# Varying a minibinder against an EthD domain-containing protein

The binder covered a largely helical, alanine-rich surface of an EthD domain-containing protein from Chloroflexota, along with an adjoining loop and strand. Charged side chains bordered this patch.

Target sequence: MVKVIALYRVPLDPEAFERWYVQHLARIERIPHLRRVEVSRIWGTPAGASPFHLMVEMYFEDRAALEAALRSPEAAEASADLARAMAGQVLVMFADAFEEERSVGG

Starting minibinder, 84 residues: NNSDPNSPTKKKLTKQILERLGKVNAVFVALAIINAMFPEHGELVKKVVKAVEAGDVEAAKKYLLQLPEEALKELLELIKRYSQ

Modelled complex:
Amino acid sequence: MVKVIALYRVPLDPEAFERWYVQHLARIERIPHLRRVEVSRIWGTPAGASPFHLMVEMYFEDRAALEAALRSPEAAEASADLARAMAGQVLVMFADAFEEERSVGG
Amino acid sequence: NNSDPNSPTKKKLTKQILERLGKVNAVFVALAIINAMFPEHGELVKKVVKAVEAGDVEAAKKYLLQLPEEALKELLELIKRYSQ
């Protein structure tokens, strides 16, 4: 699995962010080859407040599936919406995703 | 100077980008990736997106020339990559 990680900074206007995000998620869900979306609402750090509000993880089977998705008109629409609304307020990263095996006795 | 809007290299890169604005899908994907790679230039990226959506080639040129040369090189490569 691979994933796209979108990490959103705490918004100046939380209600405007929520209204935008609902529509943005609908665009994301149309992207071909998308396997799963996980959303984490961030509520703090061990030191207190977090500069980040929301983390969205979008999963694809492999890098080839992600590359194909990035060529689609649906990804283009989601990309334009993201850049128009959240440029400078969102970090986007690509990652390989895998599970670590737990050590077992014996 | 990577910041100089009059750089001959930046003018050449900007011209090549402008020639590809008709590949709208690739342009918007590429701009979103540039925003992620160069978050300090997010306001310029936002202005380029709006200019492209409006069909305002002169505004797009103006804002593209304000990006550093490295960002323009990456933008052009990404547009080419996602146009195929």

All structures and binding effects described here were computed with a model, not measured.

At the start, binder helix 2 lay across the patch, helix 3 reached target R84 and A87, and helix 5 met target E67, L70 and R71. Each trial was compared with the parent sequence, the best design up to that point.

## Trial 1: N25M+R81Y+Y82D

N25M+R81Y+Y82D scored far below the parent sequence. Binder N25 had rested against target P73 and A76, while binder R81 formed a salt bridge and Y82 a hydrogen bond with target E67. The variant could not be placed reliably. Exchanging these partners of E67 for an uncharged ring and a like charge may have contributed.

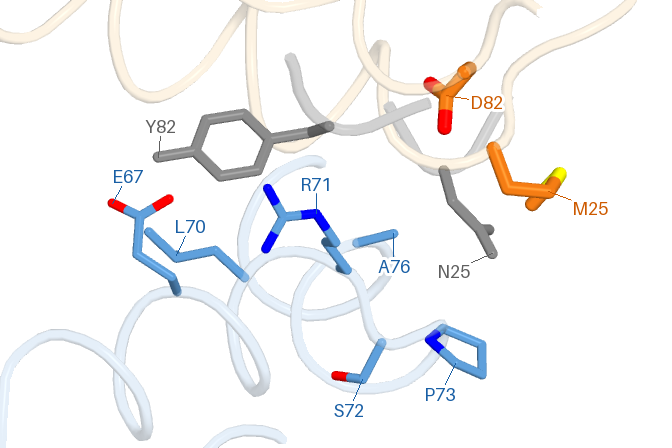
N25M and Y82D are overlaid on the earlier pose near target E67, L70, P73 and A76, with old side chains gray, new ones orange and target residues blue. These views use one predicted model apiece and draw its polar contacts as dashes; the text goes by what most predictions agree on, which may be fewer bonds.

## Trial 2: F28R+A32V+K46M

F28R+A32V+K46M was predicted to weaken binding greatly. In the parent sequence, F28 lay on target A76 and A80, A32 on target S79, and K46 on target R84 and A87. No dependable pose emerged. Branched valine may have crowded a site suited to alanine, but its effect was not isolated.

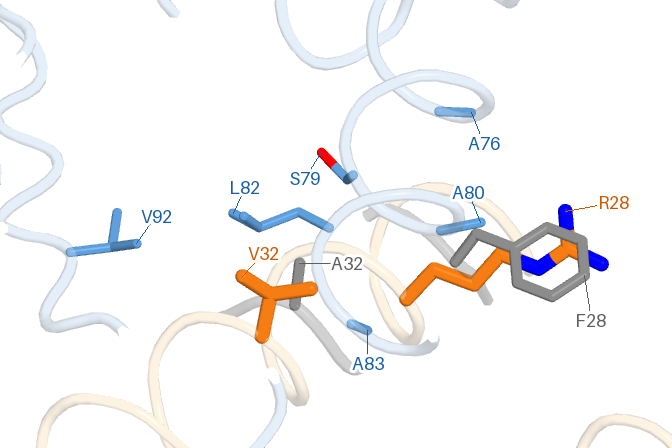
A32V and F28R are shown with target A76, S79, A80 and A83.

## Trial 3: A36S

A36S was predicted to strengthen binding greatly. Alanine, in helix 2, had simply touched target V92; serine kept that contact and added a hydrogen bond to the V92 backbone. A small hydroxyl-bearing side chain can satisfy an exposed strand backbone with little added bulk, which probably explains the gain. Binder N35 also gained a hydrogen bond to the backbone of target V90. A36S was carried forward.

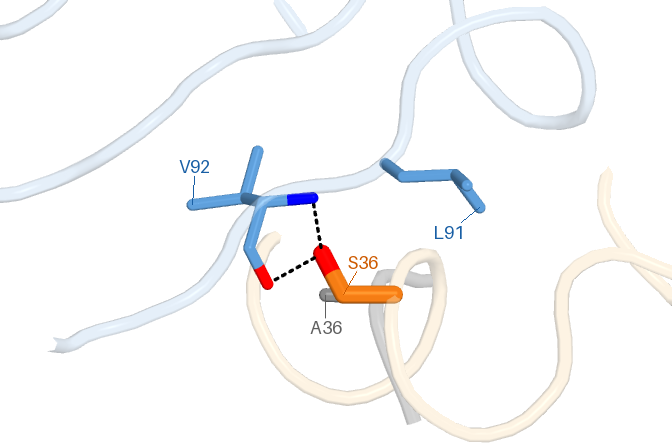
A36S is shown beside target L91 and V92.

## Trial 4: N25P+S36A+V45A

With N25P+S36A+V45A, predicted binding was far weaker. Binder position 25 lost target A76, position 36 lost target V92, and position 45 now only grazed target A87. The binder shifted, bringing its V27 and F28 onto target L70. Removing the serine hydroxyl undid the previous gain, and proline may also have disturbed helix 2.

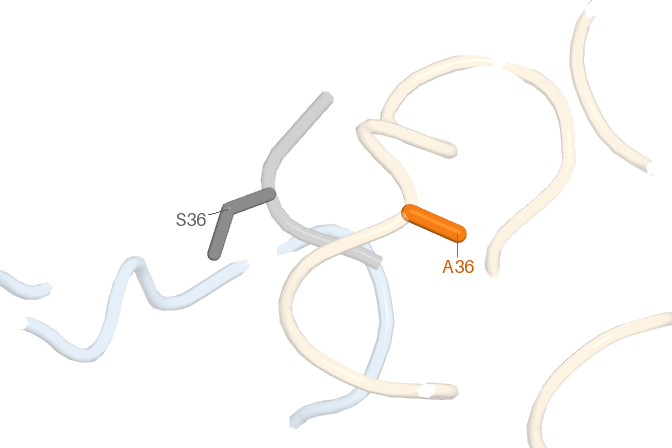
S36A is shown with the old binder laid onto the new pose.

## Trial 5: A32Y+V49E+R81E

The A32Y+V49E+R81E variant was far less likely to bind, by the model. Binder A32 had contacted target S79, and binder V49 target R84. With no trustworthy pose for the variant, the causes remained uncertain: tyrosine may have been too large for position 32, and glutamate at 81 would face target E67 with a like charge.

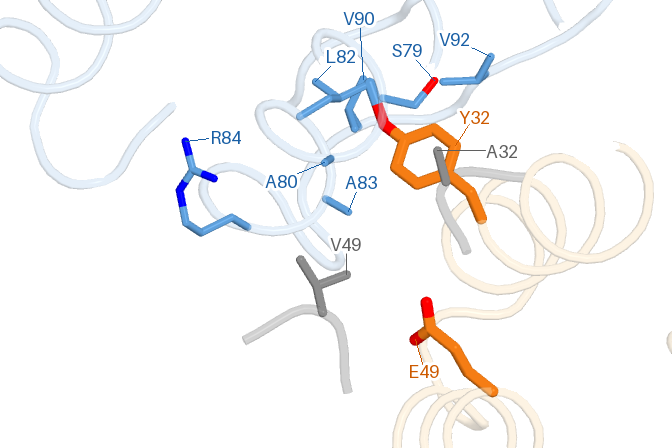
A32Y and V49E appear with target S79, A80, A83 and R84.

## Trial 6: G42N

G42N scored far below the parent sequence. Glycine, in helix 3, had only brushed target A87 and G88. Asparagine packed against both and hydrogen-bonded to the G88 backbone, but binder N35 lost its contact with target A87 and its bonds to the G88 and V90 backbone. The new side chain apparently displaced a more useful one.

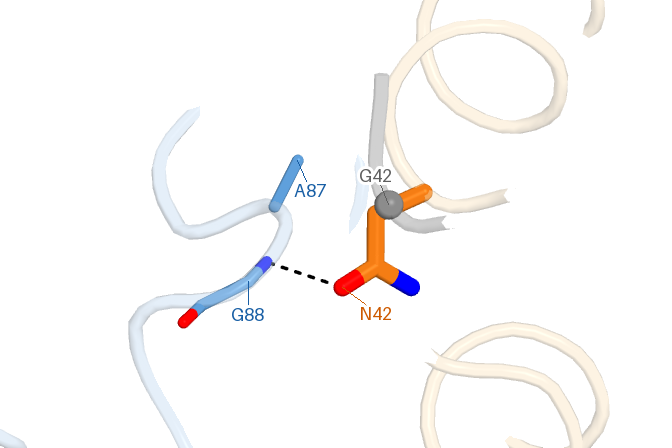
G42N is shown next to target A87 and G88.

## Trial 7: Y82D

Y82D alone made predicted binding much weaker. The helix 5 tyrosine had lain against target E67, L70 and R71 and hydrogen-bonded to E67. The variant had no reliable placement, plausibly because aspartate removed the ring's packing surface and brought negative charge toward E67.

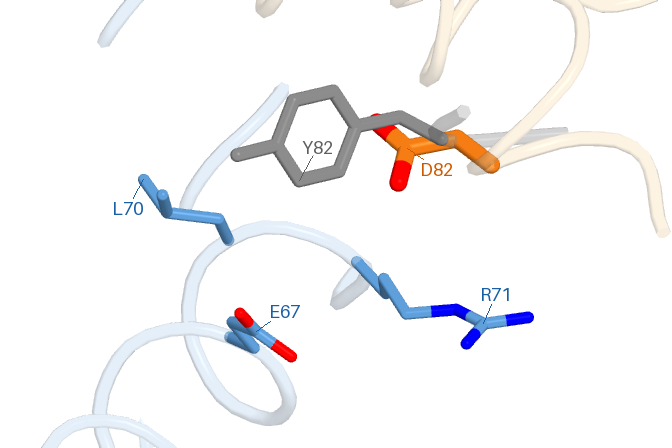
Y82D is shown with target E67, L70 and R71.

## Trial 8: S3D+F28K

The S3D+F28K variant was far more likely to bind, by the model. Binder F28 had packed against target A80; lysine lay along both A76 and A80 and formed a salt bridge with target E77. Its hydrocarbon stem and charged tip suit a nonpolar patch with an acidic rim. Binder position 3, in a loop, made no lasting contact before or after, so F28K was the likelier cause, although it was not tested alone. Both mutations entered the parent sequence.

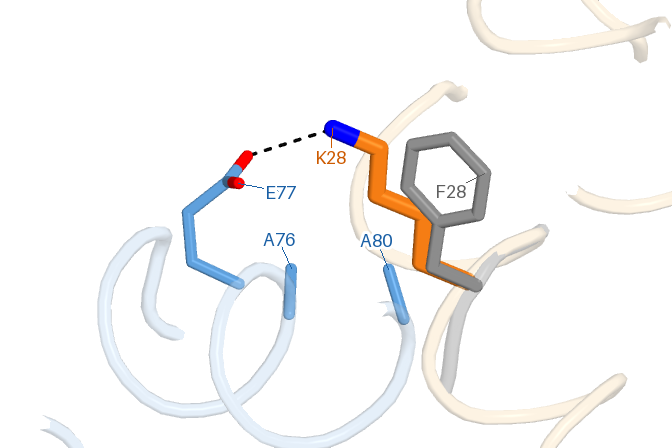
F28K is shown with target A76, E77 and A80.

## Trial 9: A60V

A60V was predicted to weaken binding. Neither residue at this helix 4 position held a contact with the target. Elsewhere, binder N35 traded its backbone partner M86 for V90 on the target, binder S36 lost target L91, and binder P39 lost target G88, suggesting an indirect effect.

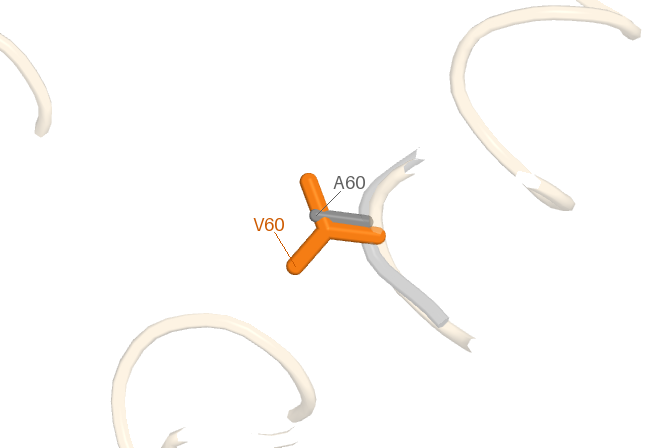
A60V is shown with no target residue close enough to draw.

## Trial 10: G42Q

Predicted binding was far weaker with G42Q. Glycine had sat just within reach of target A87 and G88, and the glutamine variant found no convincing pose. Together with G42N, this suggested that there was little room for a larger side chain beside the target loop.

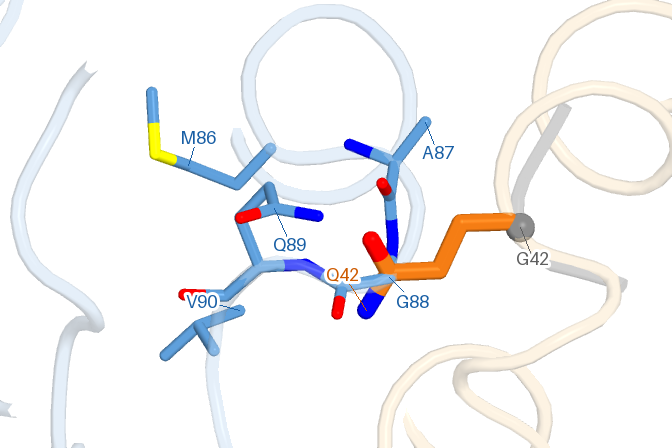
G42Q is overlaid on the earlier pose beside target M86 through V90.

## Trial 11: K28L+N35I+K46E

K28L+N35I+K46E scored far below the parent sequence. The variant's position was uncertain, but leucine could not keep the salt bridge to target E77, nor isoleucine the side-chain hydrogen bonds to the backbone of target M86 and G88. Glutamate also reversed a charge lying against target R84 and A87. Any of these could have contributed.

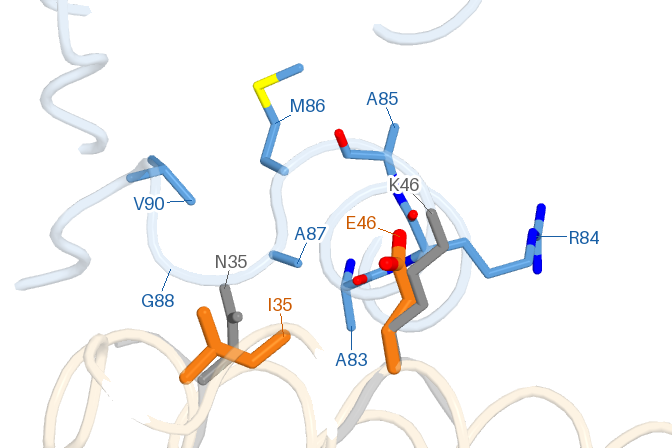
N35I and K46E are overlaid on the earlier pose near target R84, M86, A87 and G88.

## Trial 12: N25D

N25D left the design much less likely to bind, by the model. Asparagine had nestled against target P73 and A76, whereas the variant could not be docked with confidence. Aspartate is nearly the same size, so its charge was the probable problem, beside nonpolar residues and near target E77.

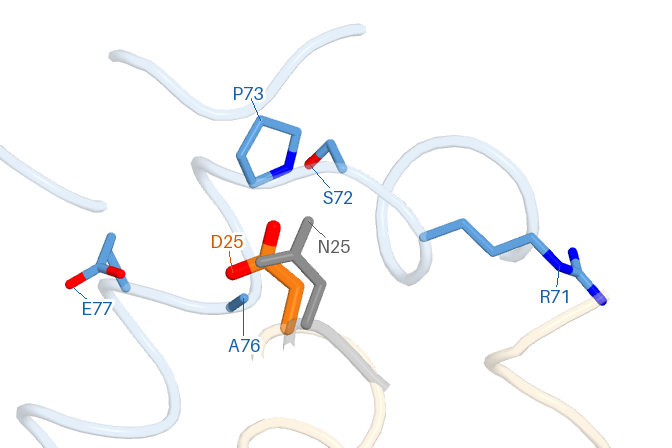
N25D is overlaid on the earlier pose near target P73, A76 and E77.

## Trial 13: K46L

K46L scored below the parent sequence. Leucine, like lysine, reached from helix 3 to target R84 and A87, but binder V49 lost its contact with target A80. A small change in how the helix sat may have been responsible, though the contacts gave no firm explanation.

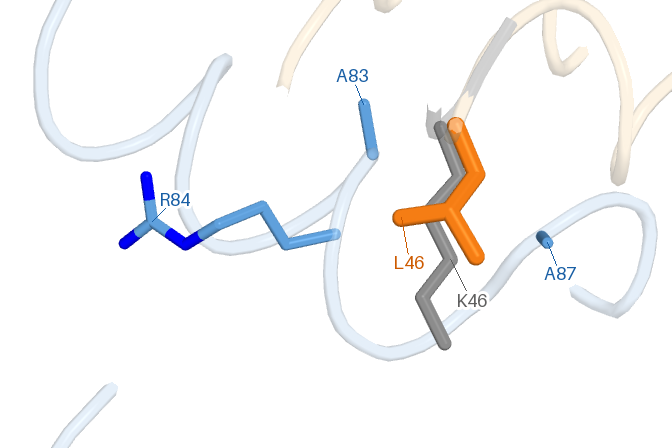
K46L appears with target A83, R84 and A87.

## Trial 14: N25H+L64M

N25H+L64M was predicted to weaken binding sharply. Histidine touched target P73 and A76 just as asparagine had, and binder position 64, in helix 4, made no stable target contact in either form. The contacts did not explain the loss.

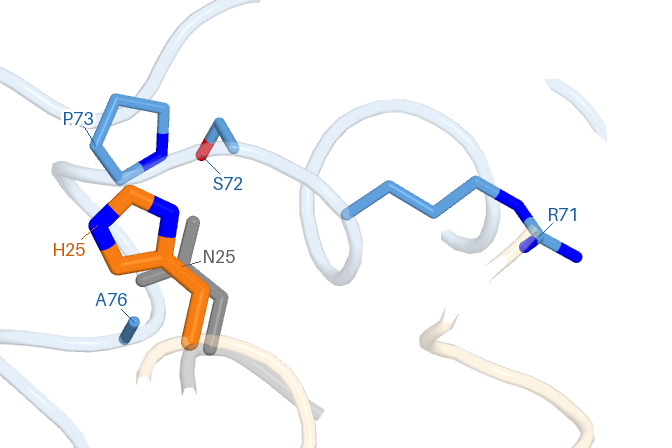
N25H is shown with target R71, S72, P73 and A76.

## Trial 15: S36A

The reversion S36A made predicted binding far weaker. Serine had packed against target L91 and V92 and hydrogen-bonded to the V92 backbone. Without the hydroxyl, the binder had no well-defined pose. Mirroring trial 3, this supported the view that the bond anchored helix 2 to the strand.

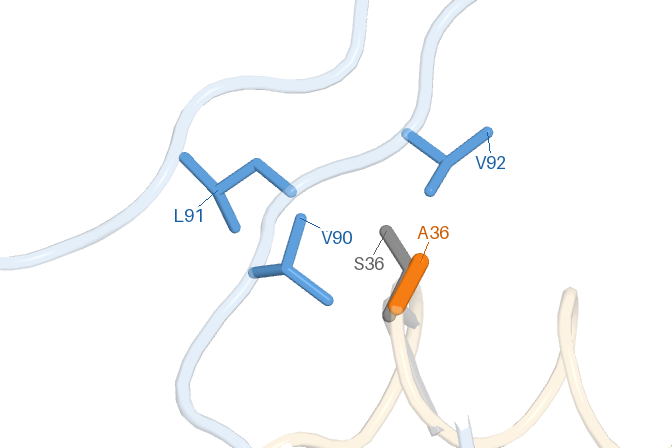
S36A is overlaid on the earlier pose beside target V90, L91 and V92.

## Trial 16: K50E+A60V+R81K

K50E+A60V+R81K scored above the parent sequence. In helix 3, K50 had scarcely reached target R84, whereas glutamate packed against it. Binder K81 kept the backbone hydrogen bond to target R71 but lacked arginine's salt bridge to target E67, and position 60 stayed out of contact. Since A60V alone had been unfavorable, a better charge match with R84 was a plausible, unproven source of the gain. All three mutations were carried forward.

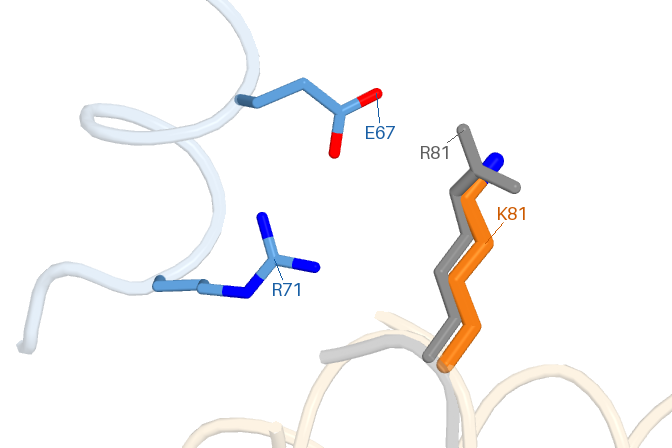
R81K is shown with target E67 and R71.

## Trial 17: E43P+K81Q

E43P+K81Q left predicted binding essentially unchanged, and the parent sequence was retained. Binder position 43 only skimmed target A87 before and after. Position 81 still bonded to target R71 through backbone, a contact that apparently did not require a positive side chain.

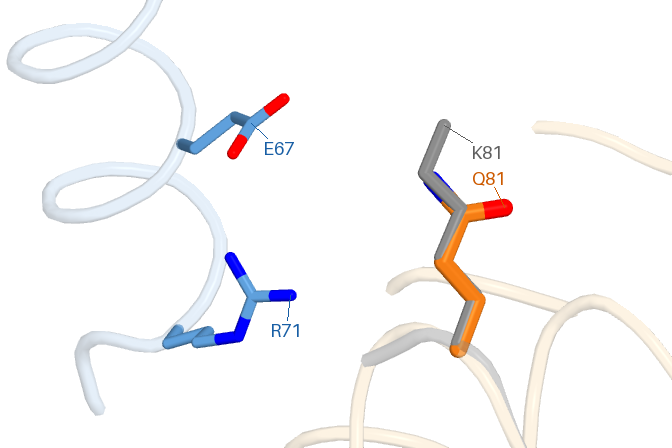
K81Q is shown with target E67 and R71.

## Trial 18: N35H+S36V+P39Y

The N35H+S36V+P39Y variant was far less likely to bind, by the model. Histidine still touched target A83 and A87, and valine target V92, but the hydrogen bonds to the backbone of target M86, G88 and V92 disappeared. Tyrosine in the binder loop hardly met target G88, where proline had packed, and binder V49 lost target A80 and R84. The remaining packing seemingly could not make up for the lost hydrogen bonds.

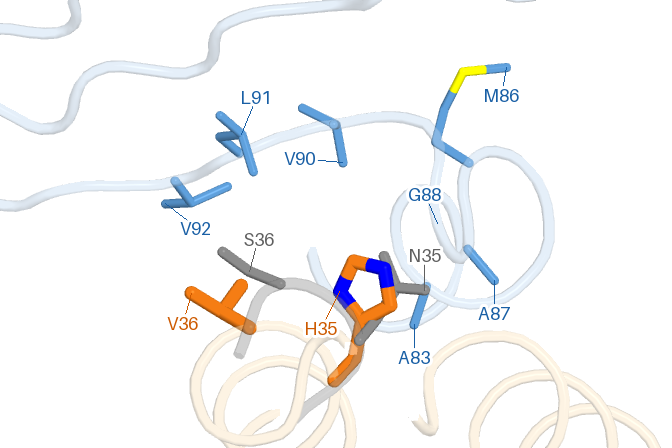
N35H and S36V appear with target M86, A87, G88 and V92.

## The final design

The best design came from trial 16 and carried S3D+F28K+A36S+K50E+A60V+R81K. It scored far above the starting design, and its interface was predicted with confidence.

Final sequence: NNDDPNSPTKKKLTKQILERLGKVNAVKVALAIINSMFPEHGELVKKVVEAVEAGDVEAVKKYLLQLPEEALKELLELIKKYSQ

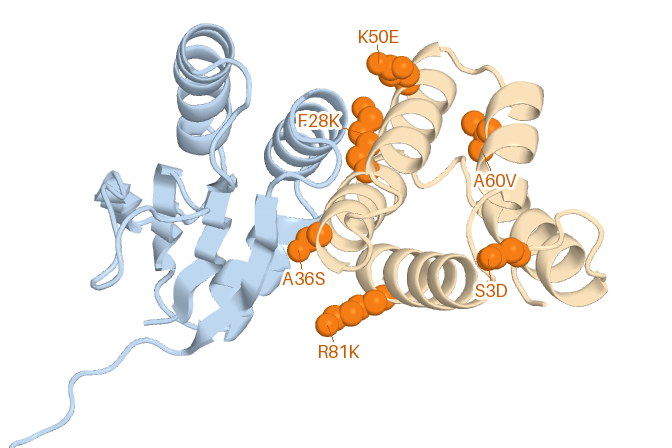
The final complex is shown with the target pale blue, the binder pale orange and side chains that differ from the start as orange spheres.

## What this target wants from a binder

The predictions favored small polar side chains on helix 2 that bond to the target's loop and strand backbone. The evidence was clearest for binder S36 at target V92, and less direct for binder N35 at target M86 and G88. Along the target's helical surface, they favored neutral N25 against target P73 and A76, and probably K28 reaching target E77 and a small A32 against target S79.

On helix 3, the preferred arrangement surrounded target R84 with packing from binder K46, V49 and E50 and a salt bridge from binder E53. On helix 5, it kept aromatic Y82 against target L70 and R71, while binder position 81 appeared to tolerate lysine or glutamine.

The predictions argued against aspartate at binder positions 25 or 82, leucine at 46, loss of the hydroxyl at 36, and asparagine or glutamine in place of G42.